The target is a CobW/HypB/UreG nucleotide-binding domain-containing protein from Pseudomonas, or possibly one domain of it: MQVQVFIGNAGDGKTSKLQEIQDRLIAAGKNTPIIQAGAYGEDGLLQILEVRAAGGQREILVDDCSRLQILKVLEWRSCAEGDPNFDDLVIHLARQD

The starting design is a 63-residue minibinder: NELFEFDEEEKRIIKELRKIARKMGISMSIFVEFVRPSLARLREDPEAGKKEILEKIEKYAKQ

Computed backbone of the complex, before any changes:
Amino acid sequence: MQVQVFIGNAGDGKTSKLQEIQDRLIAAGKNTPIIQAGAYGEDGLLQILEVRAAGGQREILVDDCSRLQILKVLEWRSCAEGDPNFDDLVIHLARQD
Amino acid sequence: NELFEFDEEEKRIIKELRKIARKMGISMSIFVEFVRPSLARLREDPEAGKKEILEKIEKYAKQ
């Protein structure tokens, strides 16, 4: 499982980087809506990620992440090592401004 | 930052515990909540940390 985090100042194009990845995935025939992390609490984001991964998504795009949400995804990555359900999962996170 | 950065012995323990938790129907997100409070114990004494996390898994499965 891989986690990429886009951190930067306001206007650094973090959402645009997620959109570029989304465009590539759509071109490859994959419907990958960008999750708005601000709609979820600290535990709610992980639950949605698990649902998306169980549904067969292999790359997941998340915008507007808090520092605590990013921390919990990184903790999830470390605990998921060696779990075949998550080996090929890639999660892209953009931190909120 | 990498708060859950494990050495090879710790990785083996976490993989074993995850297999047990999965068999008991415990989601990854809940499993992470069992590991976080026991992280310091796992690093100081891997067998004691393993036992502590396993106790949390077993208590949850009985509810």

The site centres on a target helix carrying Leu71, Glu75, Trp76 and Cys79, followed by a loop with acidic Glu81 and Asp83. Target Glu50 lies alongside. The binder meets this surface with its N-terminal loop and first two helices. All structures and binding effects here are computed, and only experiments could confirm them.

What happens with Lys11 to Arg and Met28 to Gly? Lys11, in the binder's first helix, forms a salt bridge with target Glu81, while Met28, in the second, lies against target Trp76, Cys79, Ala80 and Phe86. The predicted effect is neutral, so the starting design remains the running best. Arg11 keeps the bridge, and Gly28 keeps only a backbone hydrogen bond to target Glu50. The contacts don't explain why the lost packing costs so little.

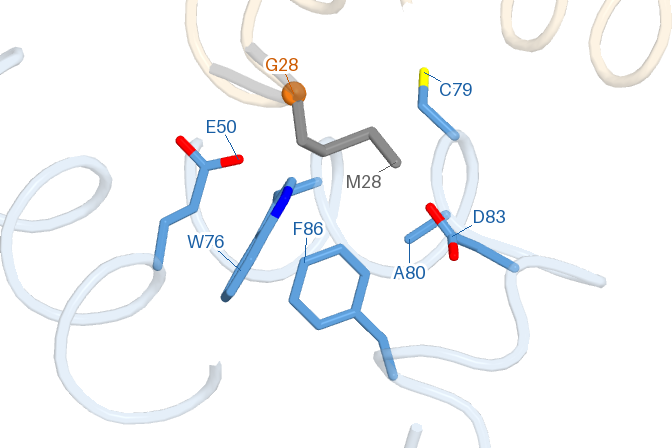
Met28 to Gly, with the old side chain gray, the new residue orange, and target residues including Glu50, Trp76 and Phe86 blue. These views use one predicted model apiece and draw its polar contacts as dashes; the description keeps to bonds found in a majority of the models.

How about Phe4 to Leu, in the binder's N-terminal loop? Phe4 touches target Glu75, Ser78 and Cys79. This mutant is expected to be a much stronger binder and becomes the running best. Leu4 settles against target Leu71 and Leu74, while binder Leu3 takes over a backbone hydrogen bond to target Ser78. The loop probably benefits from pairing leucine with a hydrophobic patch.

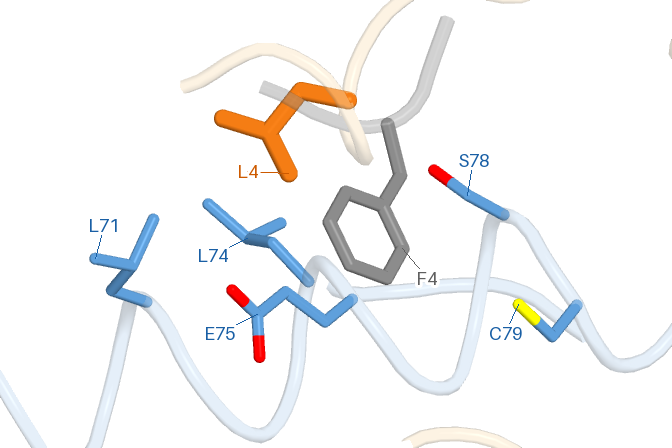
Phe4 to Leu, with target Leu71, Leu74, Glu75, Ser78 and Cys79.

What does Asn1 to Ser do at the binder's tip? Asn1 touches target Leu71 and hydrogen-bonds to Glu75. The predicted effect is positive, and the mutation is carried forward. Ser1 finds no stable partner in this model, so the contacts offer no clear reason.

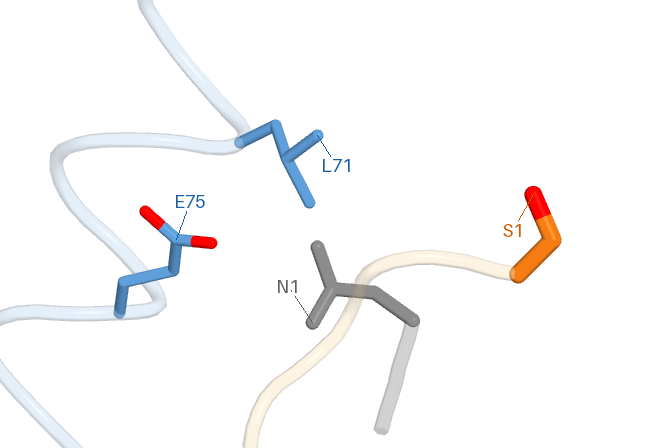
Asn1 to Ser, with target Leu71 and Glu75.

What if the binder's first helix takes a charge reversal, Lys15 to Glu? Lys15 rests against target Glu81. A much weaker binder is expected, and the mutation is dropped. Glu15 touches target Gly82 instead, and its negative charge likely suits this acidic loop poorly.

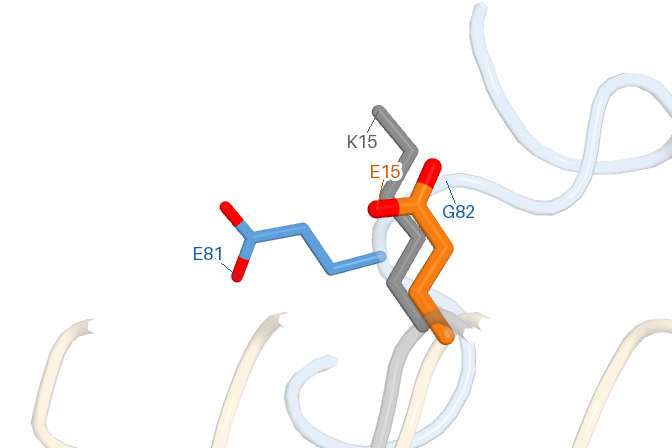
Lys15 to Glu, with target Glu81 and Gly82.

How does Arg36 to Tyr fare in the binder's second helix? Arg36 forms a salt bridge with target Glu75 but sits near the positive Lys72. The predicted effect is strongly negative, so arginine stays. Tyr36 contacts target Leu68, Leu71, Lys72 and Glu75, the binder shifts, and its Arg18 loses a bridge to target Asp83. The added packing apparently cannot replace those charge pairs.

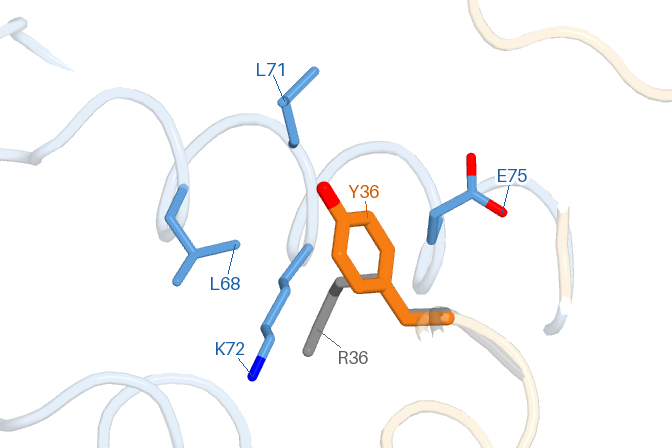
Arg36 to Tyr near target Lys72 and Glu75, with the old binder laid onto the new pose.

What about Leu3 to Ile with Phe6 to Met, in the binder's loop? Leu3 touches target Leu71, and Phe6 touches target Ser78. The mutant is expected to be a stronger binder, and both mutations join the running best. Ile3 lies against target Glu75 and makes a backbone hydrogen bond to Ser78, which Met6 also touches. Binder Lys15 gains a salt bridge with target Glu81. The loop may sit better, though neither mutation can be credited alone.

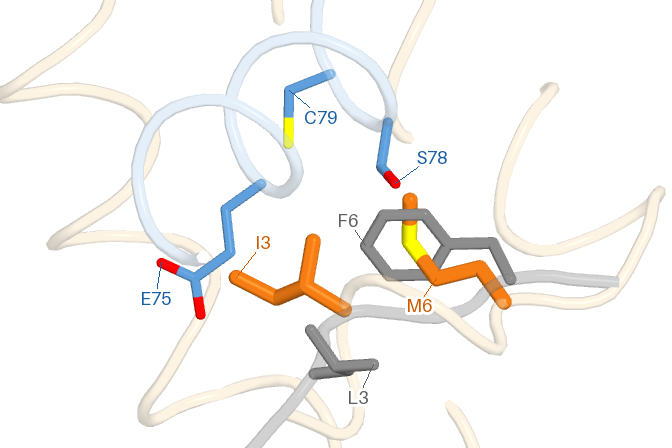
Leu3 to Ile and Phe6 to Met near target Glu75 and Ser78, with the old binder laid onto the new pose.

What comes of Met28 to Ser plus Ser29 to Thr? Both binder residues hydrogen-bond to target Glu50, and Met28 spans target Trp76, Cys79, Ala80, Asp83 and Phe86. The predicted effect is negative, and neither is kept. Ser28 hydrogen-bonds to target Trp76 but no longer reaches Cys79, Ala80 or Asp83, while Thr29 adds packing against target Leu46, Glu50 and Trp76. Lost bulk alone is a doubtful explanation, since the Gly28 mutant holds level.

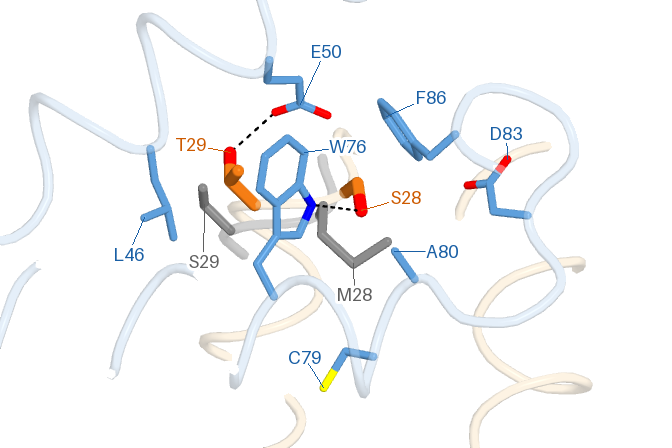
Met28 to Ser and Ser29 to Thr, with target Leu46, Glu50, Trp76 and Phe86.

And Ile14 to Val with Tyr60 to Arg? Ile14, in the binder's first helix, touches target Cys79, while Tyr60, in the third, has no lasting target contact. Predicted binding is about the same, and the running best stands. Val14 still reaches Cys79 and Arg60 stays off the interface, which may explain the tolerance.

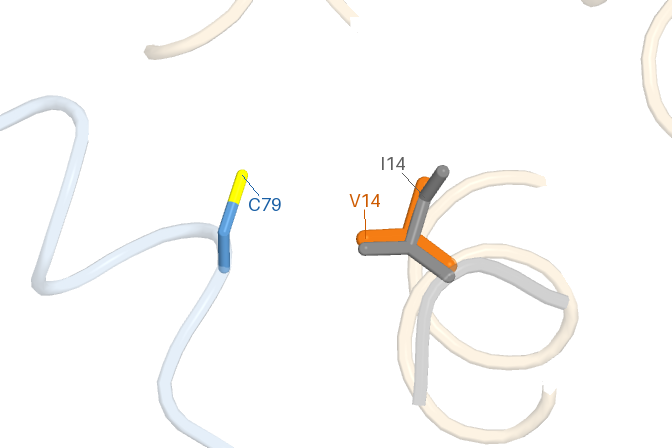
Ile14 to Val, with target Cys79.

How does the binder's loop take Ile3 to Val and Leu4 to Arg? Ile3 contacts target Glu75 and Ser78, and Leu4 covers target Leu71, Leu74 and Glu75. This mutant is expected to be a much weaker binder and is discarded. It cannot be placed reliably on the target, so its contacts are unknown. A charge on the leucine patch is a plausible cause, but valine may contribute.

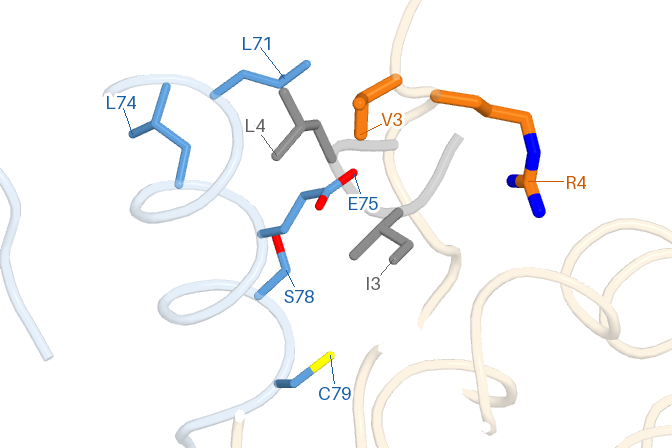
Ile3 to Val and Leu4 to Arg near target Leu71, Leu74 and Glu75, with the mutant laid onto the earlier design's pose.

What follows from Arg22 to Lys, in the binder's first helix? Arg22 leans on target Asp83 and Pro84. The predicted effect is strongly negative, so arginine remains. Lys22 forms a salt bridge with Asp83 but gives up that packing, and binder Lys15 loses its bridge to target Glu81. Fit may matter more than charge here.

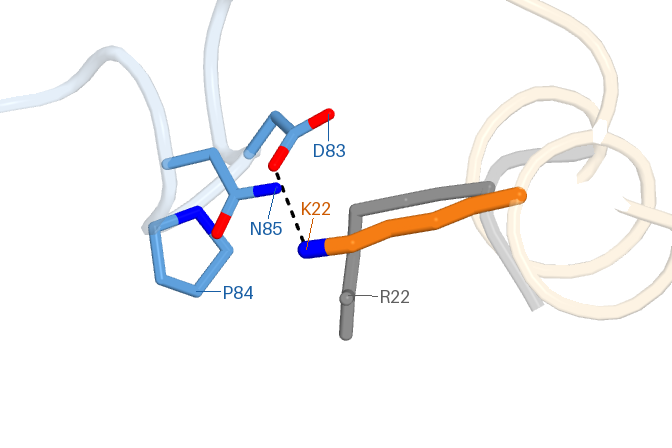
Arg22 to Lys, with target Asp83, Pro84 and Asn85.

What does Met28 to Ser do alone? Binder Met28 covers the target surface around Trp76, Cys79 and Phe86. A much weaker binder is expected, and methionine stays. Ser28 again bonds to target Trp76 and misses Cys79, Ala80 and Asp83. A hydroxyl, which glycine lacks, may be costly in this largely nonpolar spot. The milder result for the earlier pair suggests that Thr29 partly compensates.

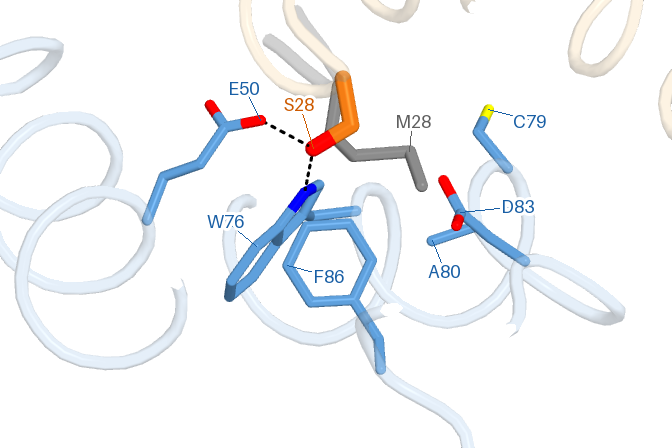
Met28 to Ser, with target Glu50, Trp76, Cys79 and Phe86.

Where do Glu2 to Ser and Val32 to Thr lead? The binder's Glu2 has no regular target partner, while Val32, in its second helix, sits against target Trp76 and Cys79. The predicted effect is strongly negative, and both are dropped. Ser2 stays free, Thr32 trades target Trp76 for Glu75, and binder Ile14 leaves target Cys79. Added polarity at position 32 could be responsible, but this pair cannot establish that.

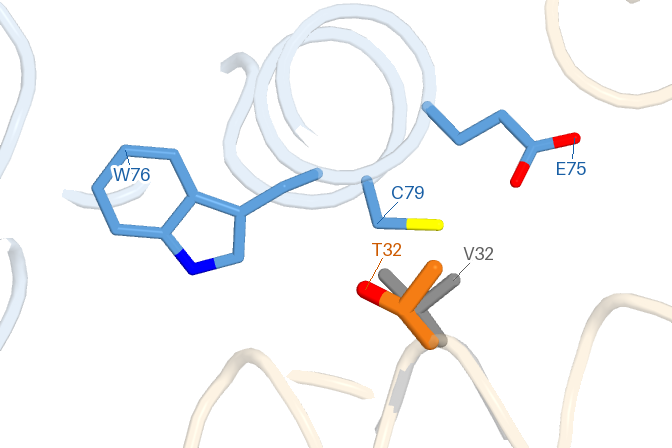
Val32 to Thr, with target Glu75, Trp76 and Cys79.

What about Val32 to Thr by itself? It puts a hydroxyl in place of a methyl where the binder meets target Trp76 and Cys79. The mutant is expected to be a weaker binder and is set aside. Thr32 keeps both contacts, which suggests that this surface prefers a nonpolar partner. The loss is smaller than before, so Glu2 to Ser probably adds to the pair's penalty.

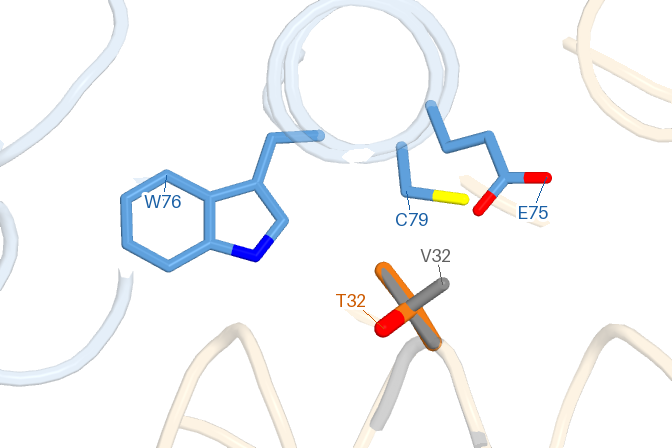
Val32 to Thr alone, with target Glu75, Trp76 and Cys79.

How does Lys23 to Ser play out? Lys23, in the binder's first helix, makes no consistent contact with the target. The predicted effect is neutral, leaving the running best in place. Ser23 has no partner either, so the position likely contributes little to the interface.

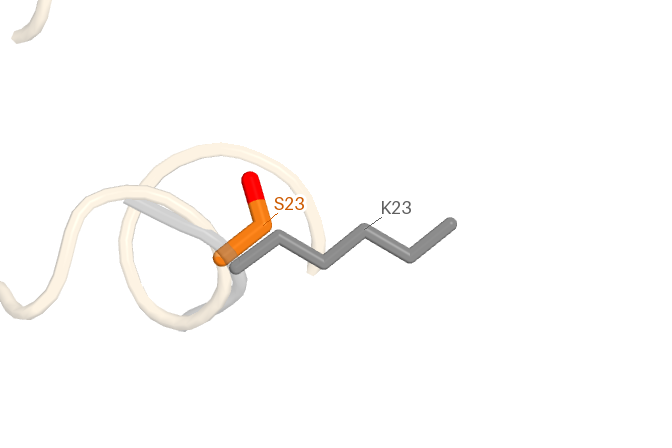
Lys23 to Ser, with no target residue close enough to draw.

What happens with Ser1 to Tyr and Lys15 to Asn? In the running best, Ser1 now touches target Leu71 and hydrogen-bonds to Glu75, while Lys15 bridges to target Glu81. A weaker binder is expected, so neither is kept. Tyr1 lies against target Leu68, Leu71 and Glu75, and Asn15 replaces the salt bridge with a hydrogen bond. A cost from losing positive charge would fit the Glu15 result, although tyrosine's share is unknown.

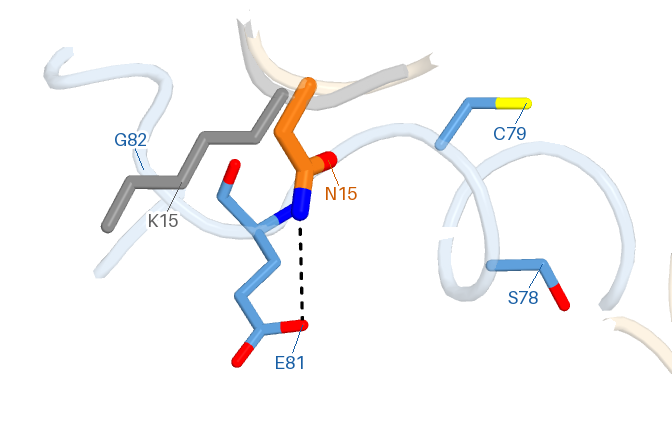
Lys15 to Asn, with target Ser78, Cys79, Glu81 and Gly82.

How does Arg22 to His compare? Binder Arg22 rests on target Asp83 and Pro84. Predicted binding is essentially unchanged, and the running best keeps arginine. His22 touches both residues and hydrogen-bonds to Asp83. Set beside lysine, this suggests that packing against the target loop is what counts here.

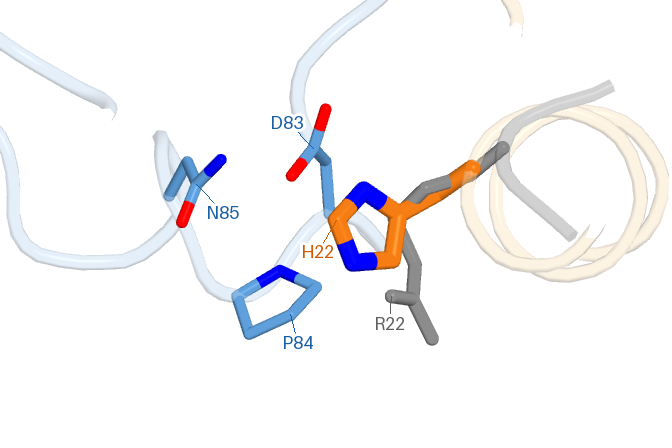
Arg22 to His, with target Asp83, Pro84 and Asn85.

What does Ile14 to Leu do where the binder's first helix touches target Cys79? The predicted effect is strongly negative, so isoleucine stays. Leu14 loses that contact, and binder Arg18 and Arg22 stop packing against target Asp83. Isoleucine and the tolerated valine both branch next to the backbone, a shape that may help seat this helix.

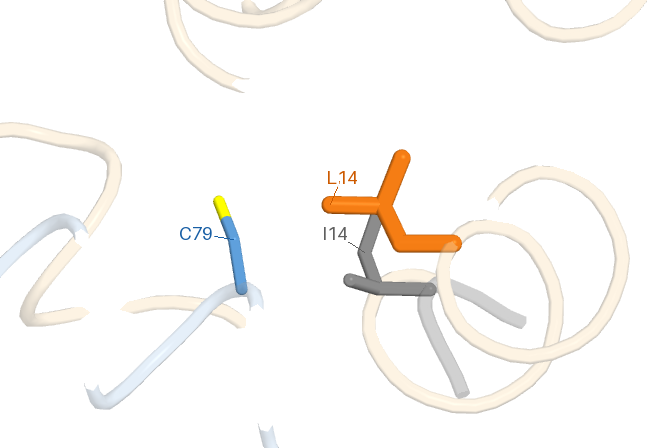
Ile14 to Leu, with target Cys79.

And Ser1 to Asn with Met28 to Pro? Binder Ser1 contacts target Leu71 and Glu75, while Met28 combines broad packing with a backbone hydrogen bond to target Glu50. The mutant is expected to be a much weaker binder and is dropped. Asn1 keeps serine's contacts. Pro28 touches target Glu50, Trp76 and Phe86 but lacks the amide hydrogen for that bond, which even glycine retains. This is a likely cause, though serine also outperforms asparagine at position 1 in the earlier comparison.

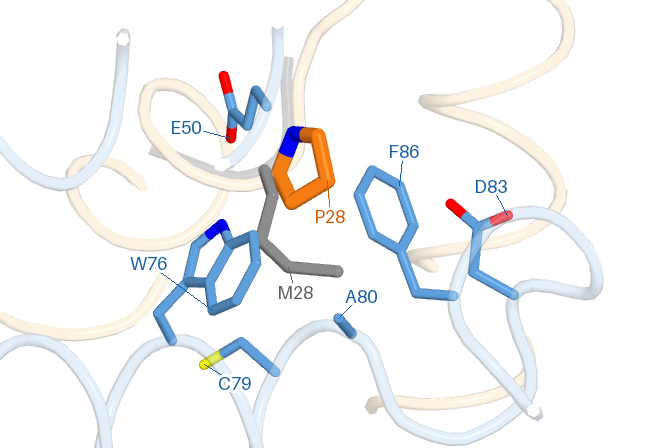
Met28 to Pro, with target Glu50, Trp76, Cys79 and Phe86.

The overall best design carries Asn1 to Ser, Leu3 to Ile, Phe4 to Leu and Phe6 to Met. Its interface is confidently modelled, and it is expected to be a much stronger binder than the start: SEILEMDEEEKRIIKELRKIARKMGISMSIFVEFVRPSLARLREDPEAGKKEILEKIEKYAKQ

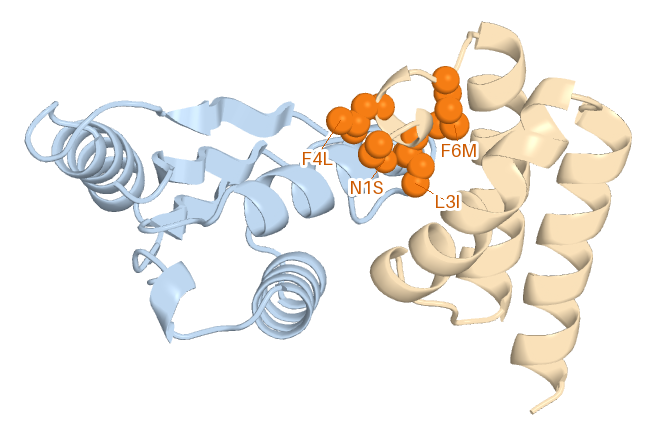
The final complex, with the target pale blue, the binder pale orange and the side chains that differ from the start as orange spheres.

For this target, the predictions favor well-fitted nonpolar side chains bordered by positive charges. In the binder's loop, that means Leu4 on target Leu71 and Leu74, supported by Ser1 and the pairing of Ile3 with Met6. Around target Trp76 and Cys79, it means isoleucine or valine at binder position 14, nonpolar Val32, and Met28 with its backbone free to bond to target Glu50. Binder Lys15, Arg18 and Arg36 pair with target Glu81, Asp83 and Glu75 respectively, while arginine or histidine at binder position 22 fits against target Asp83 and Pro84.

In the binder, the predictions argue against glutamate at 15, tyrosine at 36 and hydroxyl side chains at 28 or 32, and, from paired mutations only, against arginine at 4 and proline at 28. They also disfavor leucine at 14 and lysine at 22, where similar chemistry seems unable to make up for a different shape.